The starting design was a nanobody that sat against strands of its target, a PD-(D/E)XK nuclease domain-containing protein from Fastidiosibacteraceae. All structures and outcomes here were computational predictions, not measurements.

Target: MSRNNDTIPEDVTNHGKIDLTIIMRDKVVIIEFKLAKLGDAKSAIQQIKDKNYAEKYLSSNKPVYLIGMSFDPIERNVIDLVSECLDA

Starting design: QVQLQESGGGLVAAGGSLRLSCAASGNLDSLLVVGWYRQAPGKERELVASIFFFGLTSYADSVKGRFTISRDNAKNTVYLAMASLKPEDTAVYYCAAMDFNVTLNSPNSEDNYKYWGQGTQVTVSS

In silico complex, binder last:
């Protein structure tokens, strides 16, 4: 467990990469974190697309947002972030 | 659209505490990030704290350990608890937010913040 994060998923701090899907009342959000030394926010979004993580949500009547994030675990900050809506 | 309204500013002695509130007119779940910016006279506006909808927080070095950002989804409100205030914290504080329609950004980039409050003055006397 990370003891220095205010809300960062433990997997981001321990494994270098995390997929997180949050299903909300009005949207679906698919988040990919990468440690900064392993990739950037654009590569994180590309991985979401390459793995078809969004496929099962595309038939819903909700927009699906892909969020790629690059994170520095030493400085405990997000360095880069990209958000993309698939229903556009 | 979302409207943001700050409150809780005022005059406080050095070493004191204040809590700023940012009430959102819409659902906080429509906002990817809510942040607090401040602008002192003659200075550029700077991001001092931010919080993602899933709870991840970030702080400027100048306020780390003294300020705490939090959110209360039931009240559609984001808070900035400020402790150990210093005269250099004197500024107009703005609540700002970005929605999920961000194409490329850093959380610190002001250009990504689409919604802005009118500001609340914080004055710290020595």
């Amino acid at each position: 467990m990370s003891r220095n994060n205010d809300t960062i998923p433990e997997d981001v701090t321990n494994h270098g990469k995390i997929d997180l899907t949050i299903i909300m009342r009005d949207k679906v959000v698919i988040i990919e974190f990468k440690l900064a030394k392993l990739g950037d926010a654009k590569s994180a979004i590309q991985q979401i697309k390459d793995k078809n993580y969004a496929e099962k949500y595309l038939s819903s009547n909700k927009p699906v947002y892909l969020i790629g994030m690059s994170f520095d675990p030493i400085e405990r900050n997000v360095i880069d972030l990209v958000s993309e809506c698939l229903d556009a | 659209q979302v409207q943001l309204q700050e409150s809780g500013g005022g005059l406080v002695a050095a070493g004191g505490s204040l809590r700023l509130s940012c009430a959102a007119s819409g659902n906080l779940d429509s906002l990817l990030v809510v942040g607090w910016y401040r602008q002192a006279p003659g200075k550029e506006r700077e991001l001092v704290a931010s919080i993602f909808f899933f709870g991840l927080t970030s702080y400027a070095d100048s306020v780390k350990g003294r300020f705490t950002i939090s959110r209360d989804n039931a009240k559609n409100t984001v808070y900035l608890a400020m402790a150990s205030l210093k005269p250099e914290d004197t500024a107009v504080y703005y609540c700002a937010a970005m929605d999920f329609n961000v194409t490329l950004n850093s959380p610190n980039s002001e250009d990504n913040y689409k919604y802005w409050g009118q500001g609340t003055q914080v004055t710290v006397s020595s």

Numbering runs sequentially along each chain, without an antibody scheme. The binder's CDR2 laid Phe52, Phe53 and Phe54 on a hydrophobic target surface including Ile22, Val29, Ile31 and Met69. CDR3 hydrogen-bonded to the target's Tyr65, Leu81 and Ser83, while CDR1 reached its Met24, Lys27 and Leu81. Each binder mutant was compared with the baseline, the best design up to that point.

## Mutant 1

CDR1 received asparagine in place of Asp29, which contacted the target's Met24 and Lys27, and phenylalanine in place of Leu32, which packed on its Leu81. With these mutations, the predicted complex was weaker. Phe32 added the target's Ile67, but Asn29 lost a backbone hydrogen bond to Lys27, possibly loosening the loop.

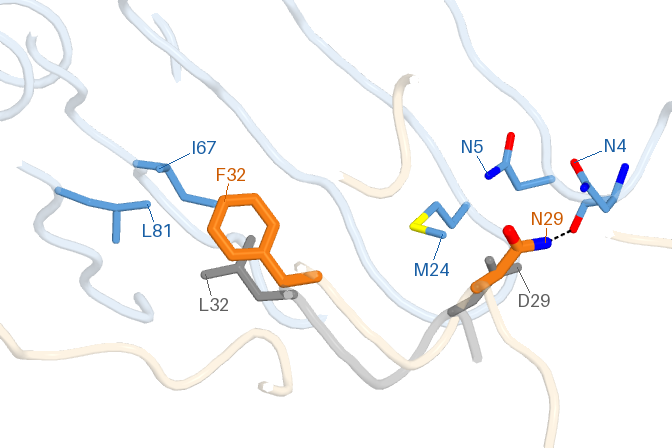
Asparagine in place of Asp29 and phenylalanine in place of Leu32 near target Met24, Ile67 and Leu81, with old side chains gray, new ones orange and target residues blue. In every panel, a dashed line is a polar contact in that particular model; the text goes by what most predictions agree on, which may be fewer bonds.

## Mutant 2

CDR2 took asparagine in place of Ser58, which grazed the target's Asn77. Predicted engagement was preserved, and the baseline stayed. Asn58 hydrogen-bonded to the target's Val78 backbone, perhaps merely replacing a bond to water.

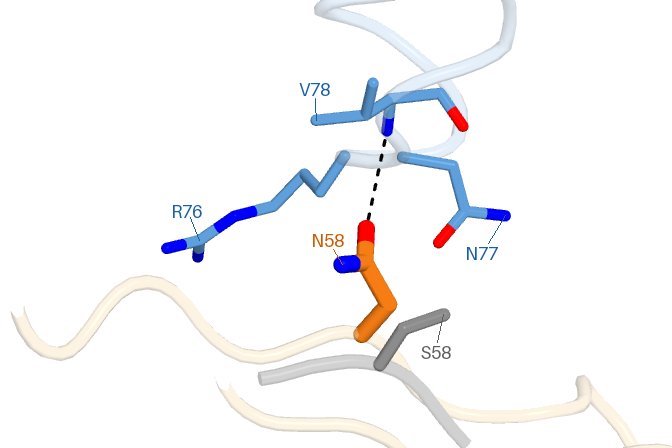
Asparagine in place of Ser58, with target Arg76, Asn77 and Val78.

## Mutant 3

CDR3 received leucine in place of Asn101, which hydrogen-bonded to the target's Tyr65, and tyrosine in place of Leu104, which brushed its Leu81 and Val82. Predicted binding improved, and this became the baseline. Leu101 packed on Tyr65, Tyr104 made little contact, and the binder's Val102 engaged the target's Leu81 and Ser83. Better nonpolar packing may have helped, though neither mutation was tested alone.

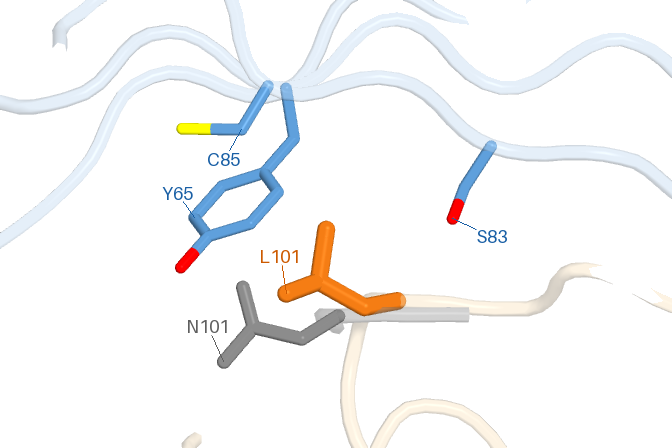
Leucine in place of Asn101, with target Tyr65, Ser83 and Cys85.

## Mutant 4

This mutant had phenylalanine in place of Leu32, now resting on the target's Ile67, and tryptophan in place of Leu101, which lay against its Tyr65. The predicted effect was a large reduction in binding. No reliable pose emerged, so crowding by the rings was only a guess.

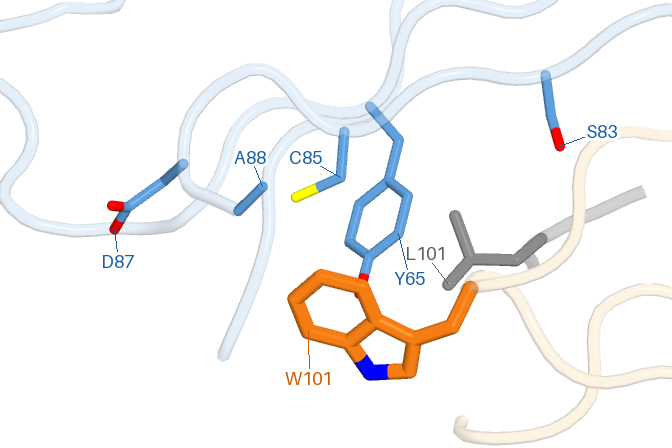
Tryptophan in place of Leu101, with target Tyr65, Ser83 and Cys85.

## Mutant 5

Next came asparagine in place of CDR2's Leu56, which skimmed the target's Phe33, Met69 and Val78, and proline in place of Leu101, the partner of its Tyr65. Once these were introduced, the modelled interaction weakened greatly. The pose shifted, Pro101 moved to the target's Ser83, and the binder's Phe100 lost its backbone bond there. Proline's rigidity may have distorted CDR3.

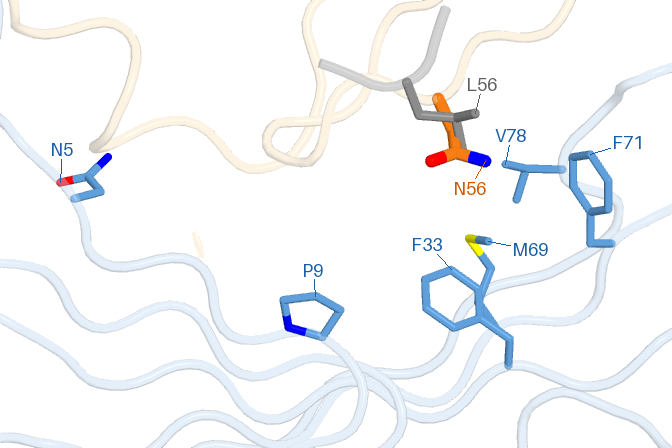
Asparagine in place of Leu56, with target Phe33, Met69, Phe71 and Val78.

## Mutant 6

The single mutation was glycine in place of CDR3's Asn105, which paired backbone to backbone with the target's Leu81. Relative to the baseline, predicted binding improved, and Gly105 was kept. The pairing survived, and the binder's Tyr104 settled on the target's Ala41 and Lys42, although Pro107 lost some packing. Glycine's flexibility probably let the loop seat better.

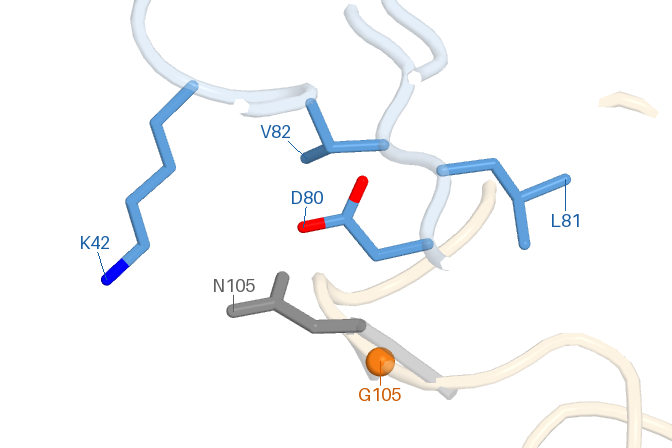
Glycine in place of Asn105, with target Lys42, Asp80, Leu81 and Val82.

## Mutant 7

CDR3 took leucine in place of Phe100, which covered the target's Lys27, Val29, Tyr65 and Ile67, and valine in place of Tyr104, which packed on its Ala41, Lys42, Asp80 and Val82 and hydrogen-bonded to Asp80. The predicted complex was far weaker. Leu100 missed Val29 and Ile67, and Val104 made only glancing contact, suggesting that these smaller side chains lacked reach.

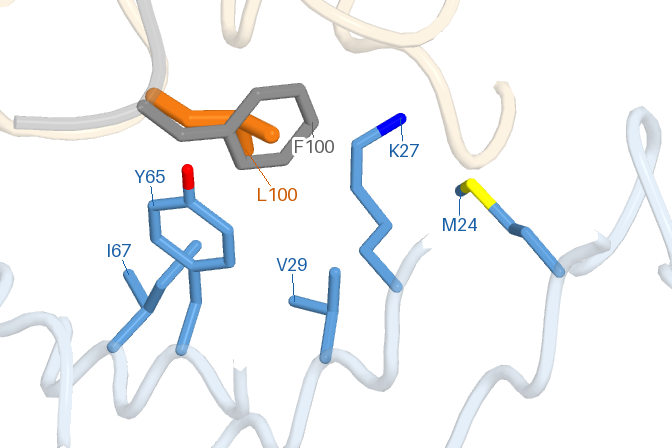
Leucine in place of Phe100, with target Lys27, Val29, Tyr65 and Ile67.

## Mutant 8

This mutant carried tryptophan in place of CDR1's Asn27, which grazed the target's Arg3 and Arg25, and isoleucine in place of Phe100, which spanned the patch around its Tyr65. Engagement was expected to be severely impaired. Trp27 found no lasting partner, and Ile100 lost the target's Val29 and Ile67, apparently another poor substitute for the ring.

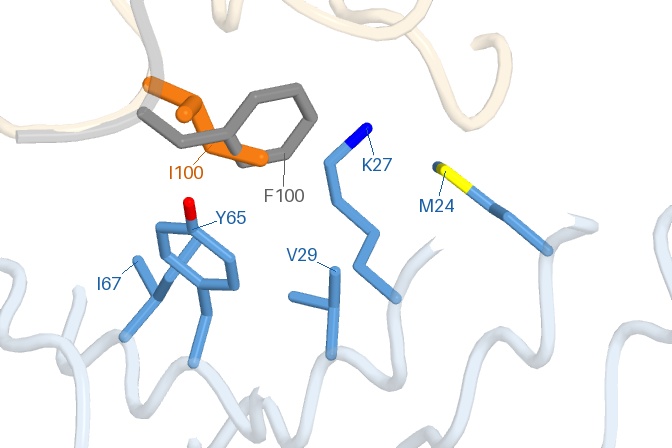
Isoleucine in place of Phe100, with target Lys27, Val29, Tyr65 and Ile67.

## Mutant 9

Asparagine in place of Ser58, lightly touching the target's Asn77, was combined with isoleucine in place of CDR3's Pro107, which packed on its Val78 and Leu81. Predicted binding improved, and both mutations entered the baseline. Ile107 kept that packing and paired with the target's Ile79 backbone, plausibly because it had the amide hydrogen that proline lacks. Asn58 bonded to the Val78 backbone, the binder's Tyr59 bonded to the target's Asn77, and framework Lys64 formed a salt bridge with its Glu75. Asn58 alone had been neutral, which pointed to Ile107 or the combination.

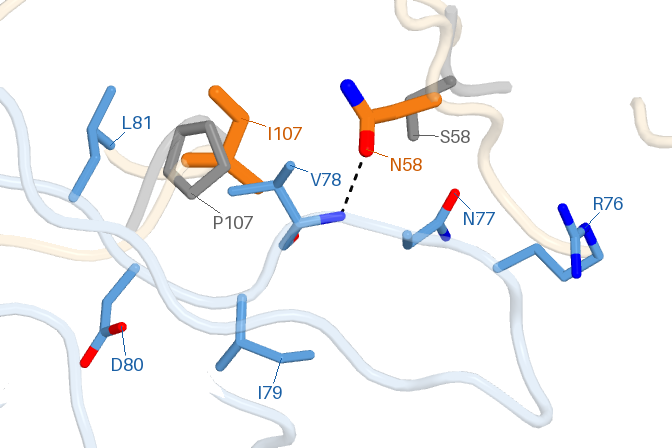
Isoleucine in place of Pro107 and asparagine in place of Ser58, with target Arg76 through Leu81.

## Mutant 10

The mutations were asparagine in place of CDR2's Tyr59, whose backbone bonded to the target's Asn77, and leucine in place of Phe100, seated by its Tyr65. The computed effect was a reduction in binding. Asn59 kept the bond, while Leu100 again fell short of the target's Val29 and Ile67, the likelier cause.

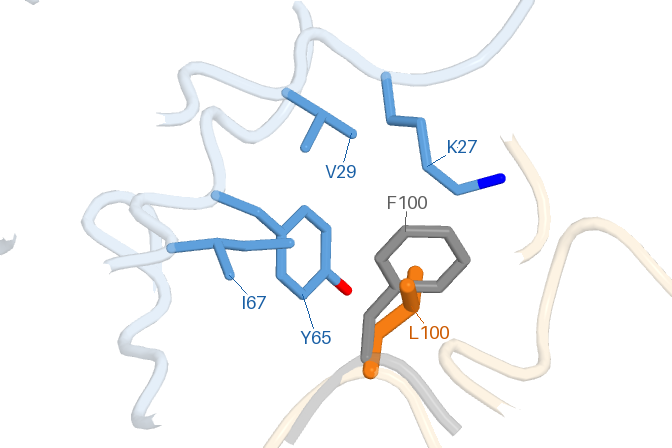
Leucine in place of Phe100, with target Lys27, Val29, Tyr65 and Ile67.

## Mutant 11

CDR3 received serine in place of Val102, which packed on the target's Leu81 and Val82 and paired with its Ser83, and glutamine in place of Tyr104, which lay across its Ala41, Lys42, Asp80 and Val82. The modelled interaction weakened sharply. Ser102 only brushed Ser83, and Gln104 kept just Lys42. New backbone bonds from neighboring binder residues to Ser83 apparently could not replace the lost packing.

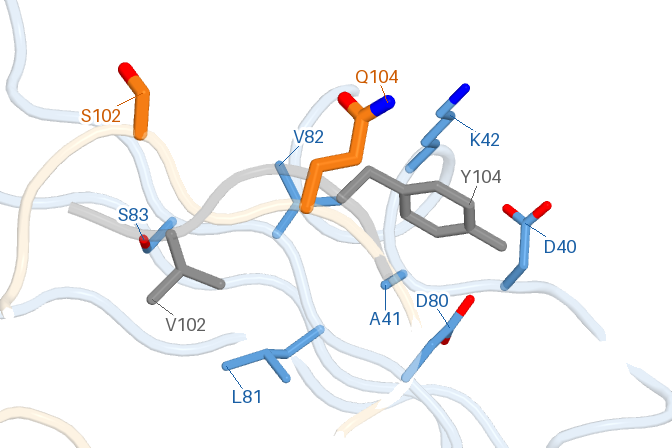
Glutamine in place of Tyr104 and serine in place of Val102, with target Lys42 and Asp80 through Ser83.

## Mutant 12

This mutant had leucine in place of Ile107, which packed on the target's Val78 and Leu81 and paired with its Ile79. Predicted binding persisted essentially unchanged, and Ile107 stayed. Leucine made the same contacts, so branching seemed unimportant here.

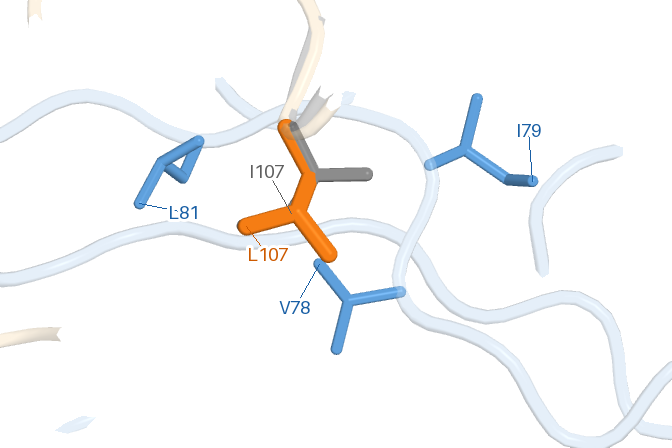
Leucine in place of Ile107, with target Val78, Ile79 and Leu81.

## Mutant 13

The binder took tryptophan in place of Leu32, which rested on the target's Ile67, and histidine in place of Leu56, which packed on its Phe33. The predicted complex was much weaker. Trp32 added the target's Met69 and Leu81, but the binder's His56 and Phe54 both lost Phe33, and Asp29 lost its hydrogen bond. The bulky ring may have displaced other contacts.

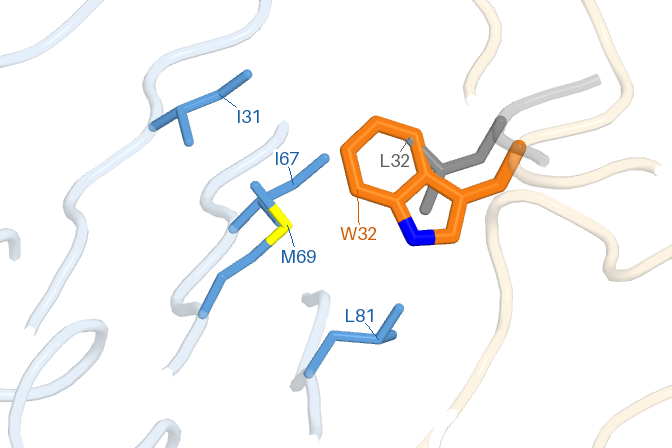
Tryptophan in place of Leu32, with target Ile31, Ile67, Met69 and Leu81.

## Mutant 14

Aspartate in place of CDR1's Ser30, which grazed the target's Lys27, accompanied valine in place of Tyr104, the hydrogen-bond partner of its Asp80. Predicted engagement was impaired. Asp30 formed a salt bridge with Lys27 but sat near the target's like-charged Asp26, and Val104 lost Ala41 and Asp80. Either drawback could have outweighed the bridge.

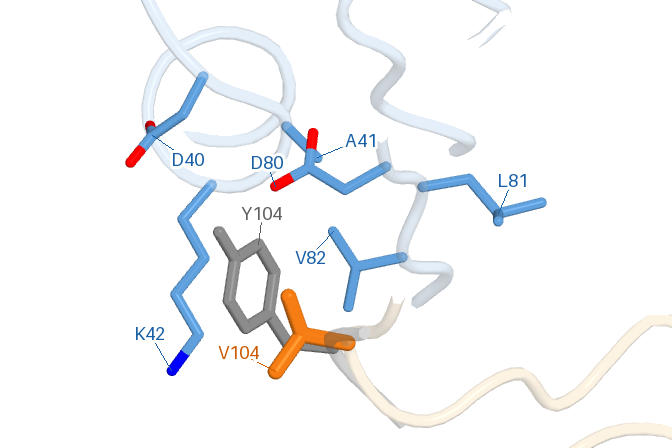
Valine in place of Tyr104, with target Ala41, Lys42, Asp80 and Val82.

## Mutant 15

Here the mutations were lysine in place of Phe53, which packed on the target's Ile22, Met24 and Val29, and arginine in place of Tyr104, which bonded to its Asp80. Predicted binding worsened greatly. Lys53 retained only Met24, and Arg104 formed no salt bridge with Asp80. Flexible, charged side chains probably suited these packing sites poorly.

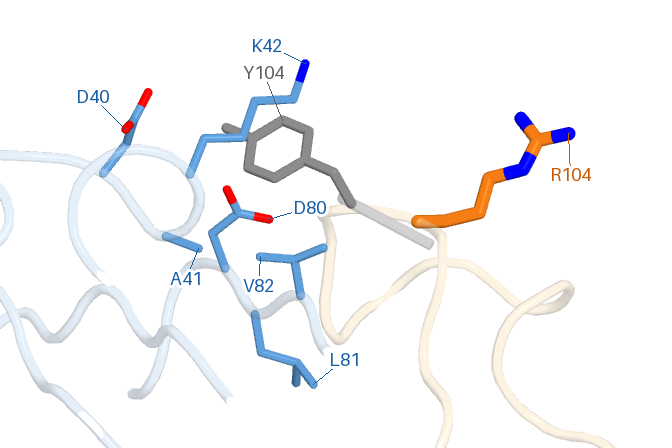
Arginine in place of Tyr104, with target Ala41, Lys42, Asp80 and Val82.

## Mutant 16

CDR2 took methionine in place of Phe52, which packed on the target's Met69, Val78 and Leu81. The predicted effect was neutral, and Phe52 was retained. Met52 lost Leu81 while the binder's Phe53 regained the target's Ile31, suggesting that nonpolar bulk sufficed without a ring.

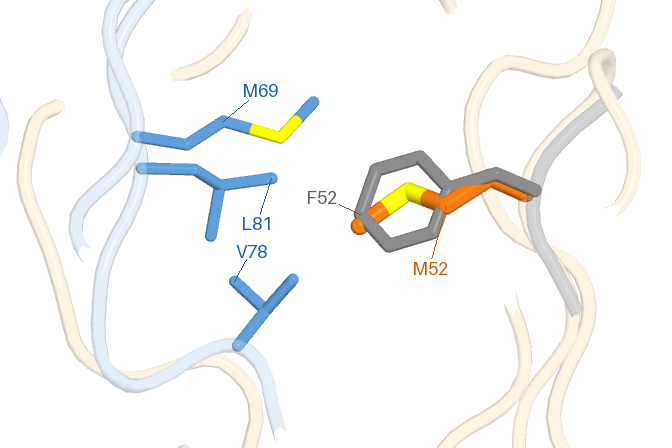
Methionine in place of Phe52, with target Met69, Val78 and Leu81.

## Mutant 17

This mutant combined valine in place of Asp29, which contacted the target's Met24 and Lys27, with glycine in place of CDR3's Ser106, which skimmed its Ile79, Asp80 and Leu81. The modelled interaction weakened drastically. Val29 lost the Lys27 bond, and the binder's Tyr104 left the target's Ala41 and Asp80. Consecutive glycines may have made CDR3 too mobile.

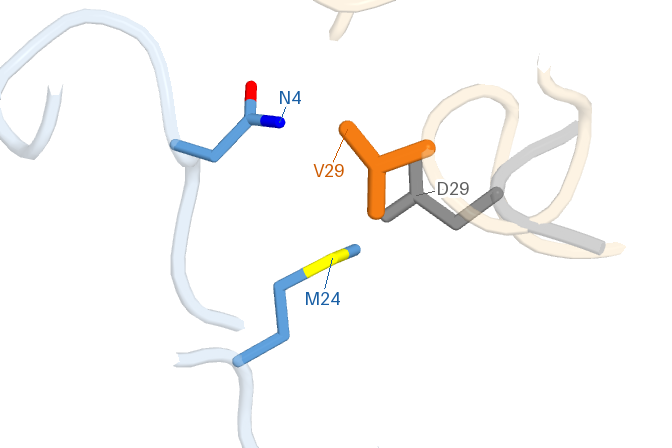
Valine in place of Asp29, with target Asn4 and Met24.

## Mutant 18

CDR3 received glycine in place of Tyr104, which covered the target's Ala41, Lys42, Asp80 and Val82, and asparagine in place of Ser109, which had no stable target contact. Predicted binding deteriorated. Asn109 remained unengaged. New backbone bonds to the target's Ile79, Asp80 and Leu81 perhaps partly offset the missing ring, but the binder's Asn58 lost its grip.

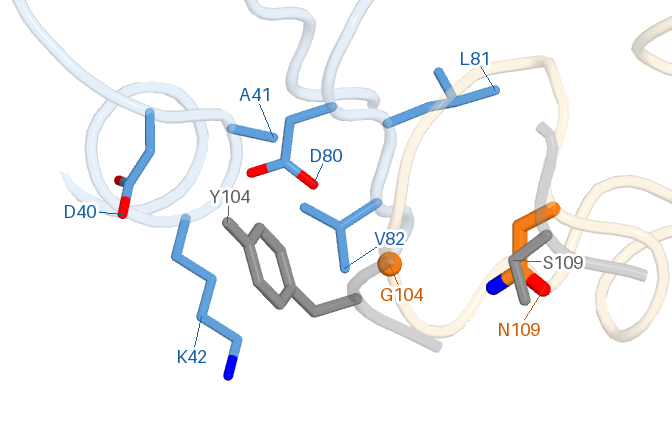
Glycine in place of Tyr104 and asparagine in place of Ser109, with target Ala41, Lys42 and Asp80 through Val82.

## Mutant 19

The binder took leucine in place of Asn58, which packed on the target's Asn77 and bonded to its Val78 backbone, and valine in place of Tyr104, which bonded to its Asp80. The predicted complex was far weaker. Leu58 could only pack on Val78, Val104 made scant contact, and the binder's Lys64 lost its salt bridge. Both loops probably loosened.

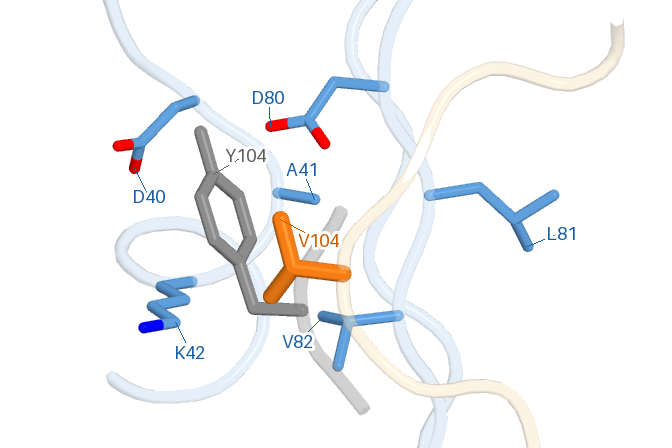
Valine in place of Tyr104, with target Lys42, Asp80, Leu81 and Val82.

## The final design

Mutant 9 was the best overall, with a confidently modelled interface and far better predicted binding than the start. It carried Asn58, Leu101, Tyr104, Gly105 and Ile107.

Final design: QVQLQESGGGLVAAGGSLRLSCAASGNLDSLLVVGWYRQAPGKERELVASIFFFGLTNYADSVKGRFTISRDNAKNTVYLAMASLKPEDTAVYYCAAMDFLVTYGSINSEDNYKYWGQGTQVTVSS

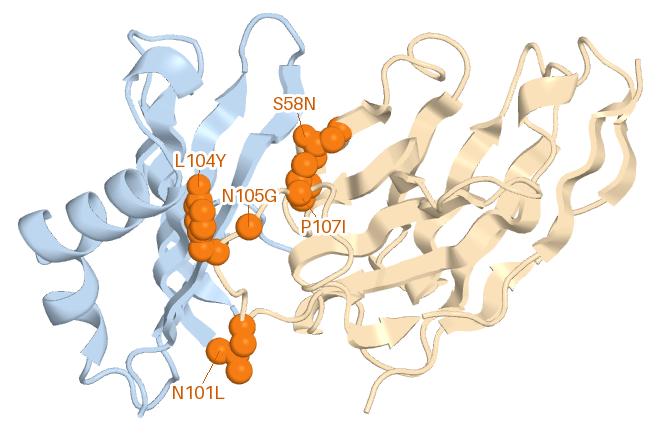
The final complex, with the target pale blue, the binder pale orange and side chains that differ from the start as orange spheres.

The predictions favored a binder that covered the target's hydrophobic strands and paired backbone to backbone with its Ile79, Leu81 and Ser83. In CDR3, that meant phenylalanine at 100, leucine at 101, valine at 102, tyrosine at 104, glycine at 105, and isoleucine or leucine at 107. In CDR2, they favored nonpolar side chains at 52 to 54 and 56, with methionine acceptable at 52, and asparagine at 58 alongside Ile107. In CDR1, they favored keeping Asp29 and Leu32.

They disfavored aromatics at 32, tryptophan or proline at 101, smaller side chains at 100 or 104, and polar or charged replacements at packing sites. These warnings all came from paired mutations, so blame for any one position remained uncertain.